Client: The target is a serine/threonine protein kinase from Actinomycetes.

Target sequence: MPVLKSGARLGPAVAAILTGSLAMVAPANAATPASVCGSGYRVIDTHDLGGLATMYLLYNGRTNCAVTWKTQGVGTRTSTGVSLGIWGSSGPAQVDAGMFTHYAGPVKVDAPGKCIGWGGAATSTSGRSVSWNSPGPSHCG

Starting binder: VTGELMTMEDLLKKLNEIFKKFQKEYAKIGGKIEKSPTYQKLDKQMNDLWIDFAFNIDPVEDFRA

Predicted structure:
Amino acid sequence: MPVLKSGARLGPAVAAILTGSLAMVAPANAATPASVCGSGYRVIDTHDLGGLATMYLLYNGRTNCAVTWKTQGVGTRTSTGVSLGIWGSSGPAQVDAGMFTHYAGPVKVDAPGKCIGWGGAATSTSGRSVSWNSPGPSHCG
Amino acid sequence: VTGELMTMEDLLKKLNEIFKKFQKEYAKIGGKIEKSPTYQKLDKQMNDLWIDFAFNIDPVEDFRA
């Protein structure tokens, strides 16, 4: 009966330490803007940051989510940022920014029946930066 | 460069200050906002803020793989 566990111990140290590490190792190449935002999100808008990143705005039927998804220098830490705010609200915008290898975000606002404003930035591995900000209220629902 | 570090909290605060000014300008002129010199200056300020952050980021910010 091949239910013997002696063969299953091929790397118990690997299995033991990598159980936690597998969560850290697996995600980078499998992640998508939708998966980072969570269940039920679909892309409703994009904006290209001069070939350095693609900004994504996503919606799940209630909550807007934004990410800045790097397309240049992926795997190298470069300045990357995303912002998302409710237009007409005194509440603060949400920001995620830092030296990131793959993306900035997610940032989320719950804006049923309200418009949002969003923006972001990316920097190339040679130090060239591109930023963009939505010009007015958008995605009002 | 000023020599002052910029954290994500500094960026958020300054972005929100500019965002409030965008909202005030939009409330005044509505659909003519793209022709407004005030709007164009605010848009430049927002872009300059992103660039300033890119060069002055606090090295203790989160790093994602």

Consultant: Every structure and effect described here is a computed prediction, not a measurement.

Client: What does the binder substitution D62T do?

Consultant: It is predicted to leave binding about the same, so the start remains the incumbent. In binder helix 3, aspartate only grazes target G98, M99 and F100, and threonine merely brushes target R77.

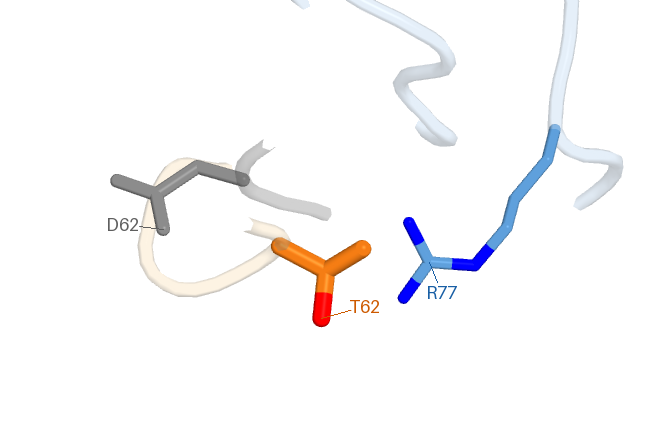
D62T near target R77, with the old side chain gray, the new one orange and target residues blue. Here and below, any dashes link polar atoms that lie close in one sampled model; the discussion ignores those that don't recur across predictions.

Client: What about N16I with R64V?

Consultant: The pair is predicted to weaken binding and is dropped. Binder N16 hydrogen-bonds to the backbone of target A93, while binder R64 forms a salt bridge with target D96. Neither hydrophobic replacement can make those bonds, but the variant's placement is too uncertain to describe new contacts.

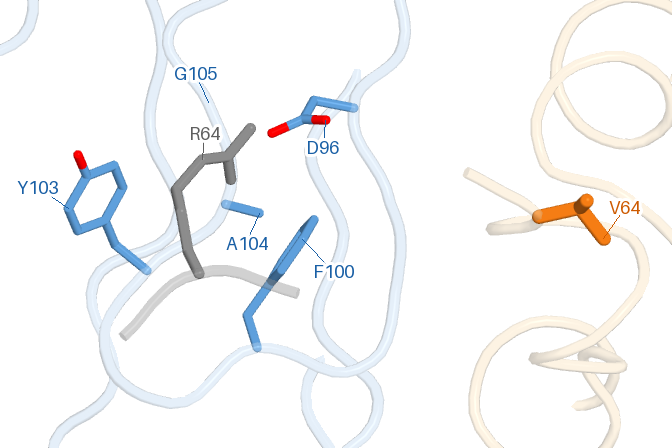
R64V overlaid on the earlier pose, beside target D96, F100 and Y103.

Client: And A65R, at the binder's C-terminus?

Consultant: This is predicted to strengthen binding greatly, giving a new incumbent. Alanine offers only backbone hydrogen bonds to target T101 and H102. Arginine forms a salt bridge with target D96, lies against F100 and hydrogen-bonds to the G105 backbone. Its length and positive charge probably suit this acidic and aromatic patch.

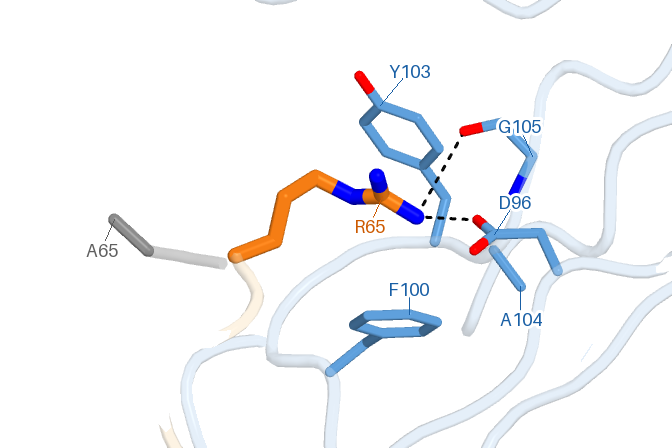
A65R near target D96, F100 and G105, with the old binder overlaid on the new pose.

Client: How does L15H fare in helix 1?

Consultant: Predicted binding strengthens, and H15 is kept. Leucine simply rests against target S83, whereas histidine also hydrogen-bonds to it and touches target V95. Giving the serine hydroxyl a polar partner plausibly helps, as may a new bond from binder D43 to target N133.

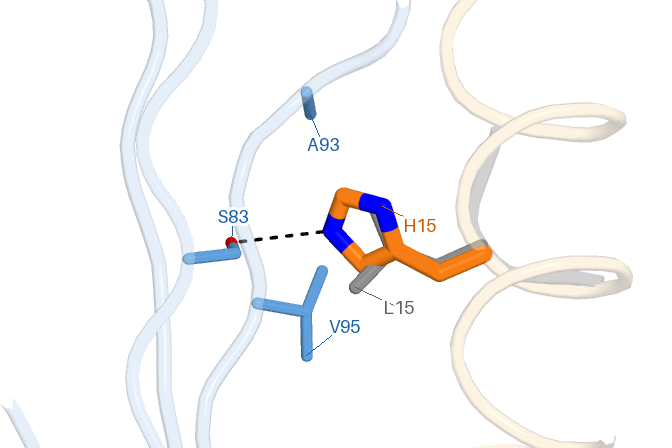
L15H beside target S83, A93 and V95.

Client: What happens with M46I in helix 2?

Consultant: It is predicted to weaken binding, so methionine stays. Both side chains contact target N133, which leaves the difference unexplained locally. Losses elsewhere may matter: binder F22 leaves target W87, and binder I33 leaves target P135.

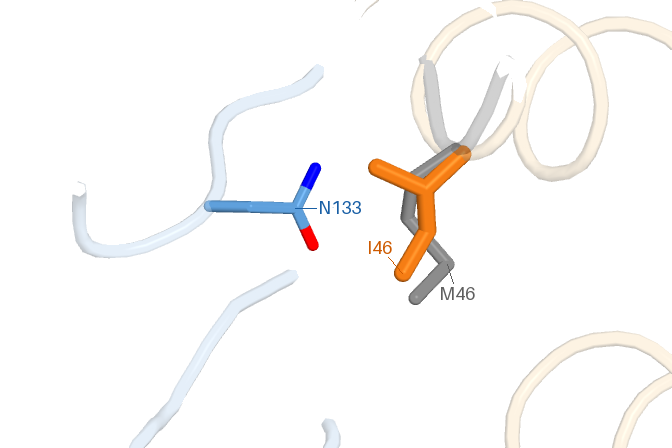
M46I next to target N133.

Client: And Y26L, back in helix 1?

Consultant: Binding is predicted to weaken sharply, and the incumbent stands. Tyrosine spans target W87, G136 and P137; leucine reaches W87 and P137 only. Binder Q23 also trades its bond to the target backbone at G88 for one at I86. A broad aromatic ring seems to fit this tryptophan and proline surface better than a shorter, branched chain.

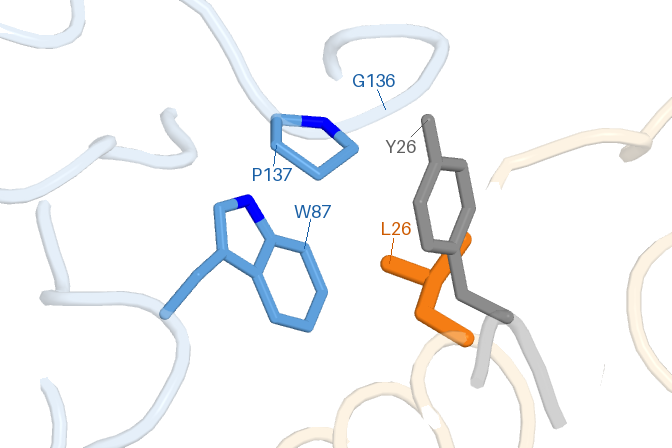
Y26L against target W87, G136 and P137.

Client: The next round combines N16R, F53Y and F55K. What follows?

Consultant: Predicted binding hardly moves, so none is kept. Binder Y53 adds a hydrogen bond to the backbone of target A97. However, binder R16 lacks asparagine's bond to target A93, and binder K55 gives up phenylalanine's contacts with target G127 and S129. Gains and losses may cancel.

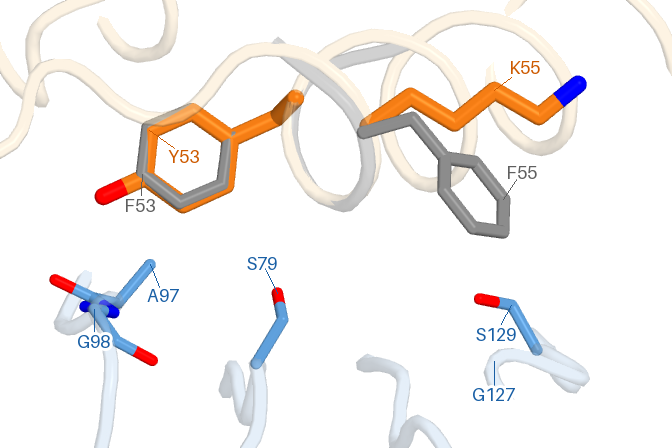
F53Y and F55K with target A97, G98, G127 and S129.

Client: What about L12A, F22M and D62L together?

Consultant: They are predicted to strengthen binding, and all three join the incumbent. Binder A12 still touches target V95, while binder M22 has less contact with target W87 than phenylalanine does. At binder position 62, an aspartate skimming target R77 becomes a leucine against target M99. That hydrophobic pairing could explain the gain, though this round cannot isolate it.

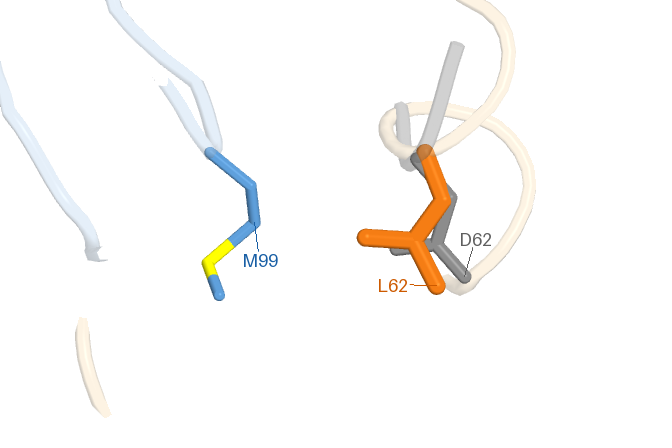
D62L near target M99, with the old binder overlaid on the new pose.

Client: How does M46I behave on this background?

Consultant: This time predicted binding is essentially unchanged, and M46 remains. Either residue meets target N133. Binder N47 gains hydrogen bonds to target S131 and W132 but loses one to N133, and binder H15 loses its bond to target S83. Isoleucine's cost apparently depends on the surrounding design.

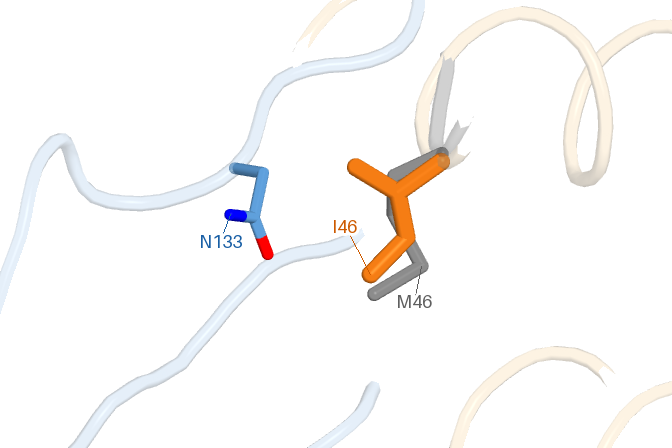
M46I and target N133 in the updated binder.

Client: And M8S with D43H?

Consultant: Together they are predicted to strengthen binding, and both carry forward. Serine gives up most of methionine's contact with target D96 and A97. In binder helix 2, aspartate scarcely reaches target N133, whereas histidine hydrogen-bonds to its backbone and sits against both it and target P135. The ring looks the likelier contributor, but neither substitution appears alone.

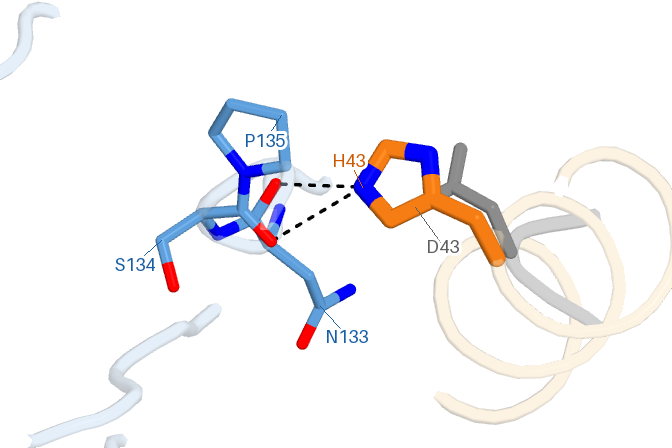
D43H beside target N133, S134 and P135.

Client: What comes of W50F with F53Q?

Consultant: Modelled binding weakens, so both are discarded. Binder W50 covers a broad stretch of target strands: G81, V82, S83, V95, A97, G120 and A121. Phenylalanine retains only G81 and A121, and binder Q53 loses the contact with target A97. Small target residues probably leave room that large rings fill well.

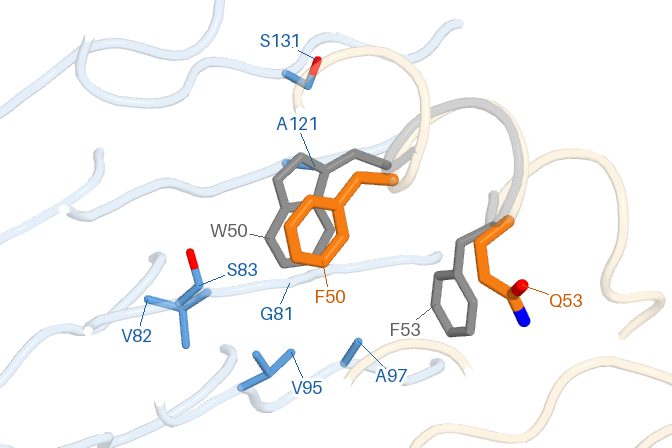
W50F and F53Q over target G81, V82, S83, V95, A97 and A121.

Client: What does N16Y do alone?

Consultant: No real change in binding is predicted, and N16 stays. Asparagine contacts target P92 and bonds to the A93 backbone; tyrosine lies along target S90 to P92 and bonds to the S90 backbone. One attachment to this loop seems as useful as the other.

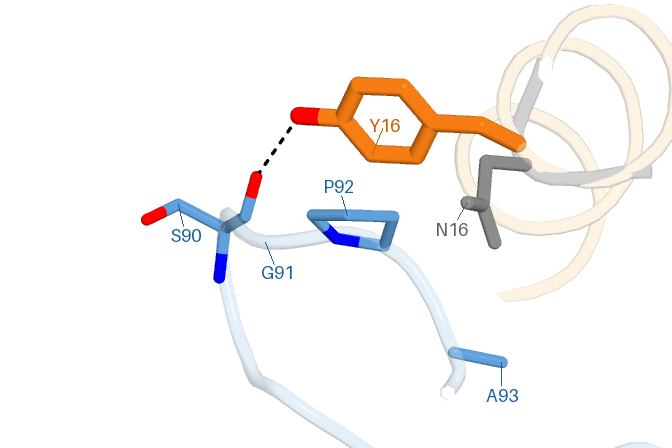
N16Y along target S90, G91, P92 and A93.

Client: And L11F?

Consultant: Expected binding stays level, so leucine remains. Phenylalanine settles against target V95 and A97, which leucine hardly reaches, but binder H43 loses its packing against target N133. More contact at one spot need not improve the whole interface.

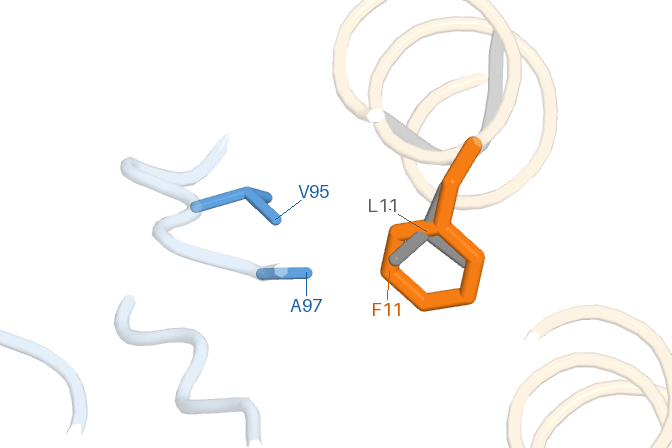
L11F near target V95 and A97.

Client: What about I33V, in a binder loop?

Consultant: It is predicted to make little difference to binding and is not adopted. Isoleucine leans on target P135, while the shorter valine just grazes it, suggesting that this contact contributes little.

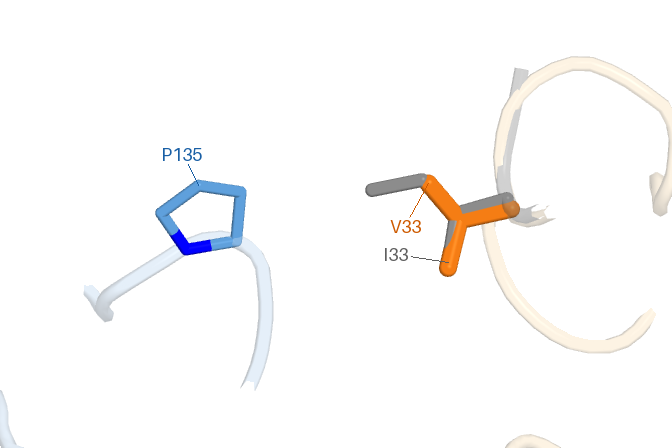
I33V beside target P135.

Client: How do Q23V, H43I and W50T fare?

Consultant: They are predicted to weaken binding substantially, leaving the incumbent in place. Valine cannot make glutamine's hydrogen bonds to the target backbone at G88 and S89. Isoleucine loses histidine's hold on target N133 and P135, and threonine reduces tryptophan's wide footprint to target A121 and S131. Any of these losses could contribute.

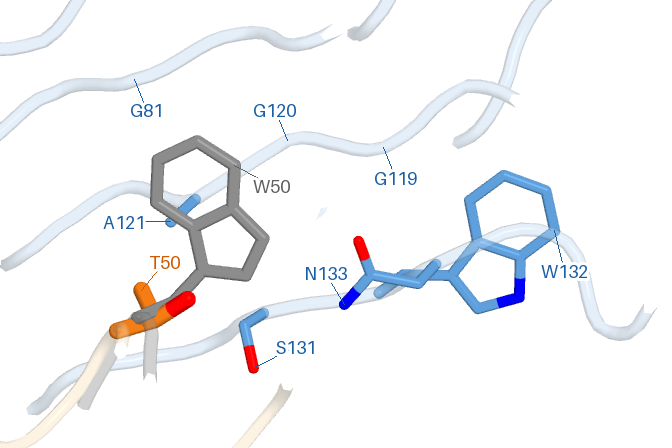
W50T among target G81, G120, A121, S131 and N133.

Client: And S8D, H43N and F53I?

Consultant: Much weaker binding is predicted, so none is retained. Binder position 8 only brushes target A97 either way. Asparagine lacks histidine's bond to the target N133 backbone and its contact with P135, while isoleucine meets target A97 more faintly than phenylalanine. Losing both rings may be costly, though their effects cannot be separated from that of the added charge.

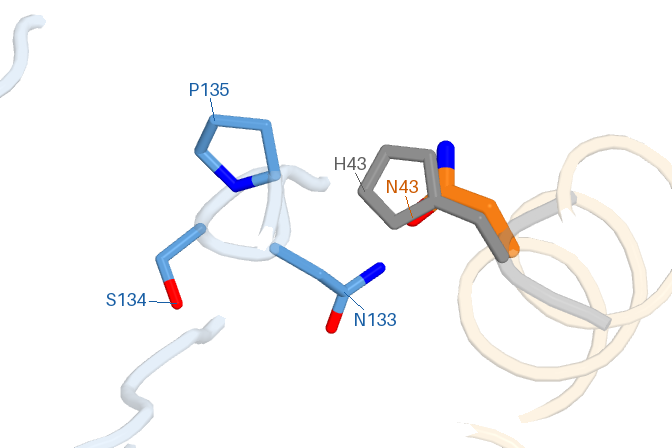
H43N near target N133, S134 and P135.

Client: Which design ranks highest overall?

Consultant: The incumbent carrying M8S, L12A, L15H, F22M, D43H, D62L and A65R, which is predicted to bind far more strongly than the start.

Its sequence: VTGELMTSEDLAKKHNEIFKKMQKEYAKIGGKIEKSPTYQKLHKQMNDLWIDFAFNIDPVELFRR

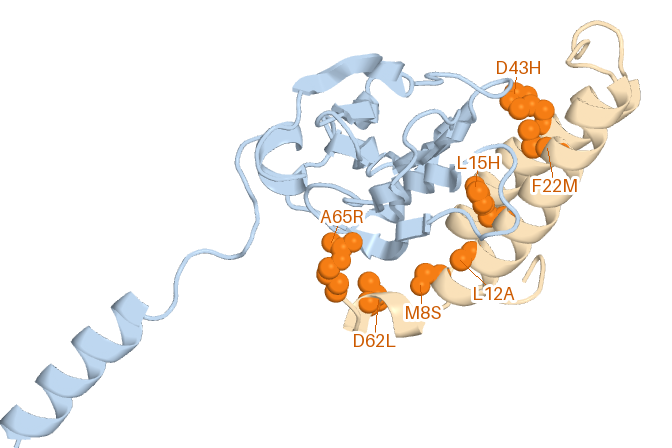
The whole final complex, with the target pale blue, the binder pale orange and side chains that differ from the start as orange spheres.

Client: So what does this target want from a binder?

Consultant: The predictions favor rings across its strands and loops, supported by well-placed polar groups. The clearest evidence comes from single substitutions: arginine at binder position 65 for target D96 and F100, histidine at binder 15 for target S83, and tyrosine at binder 26 for target W87 and P137.

Combined substitutions suggest keeping binder W50 and an aromatic residue at 53 over the target's small strand residues, binder H43 beside target N133 and P135, and binder L62 against target M99. Binder Q23 may also help by bonding to the target backbone.

Binder positions 11, 16 and 33 tolerate the single substitutions tried, while isoleucine at 46 is neutral at best. The predictions disfavor replacing binder Y26 with leucine, combinations that shrink the rings at 43, 50 and 53, and making 16 and 64 hydrophobic together.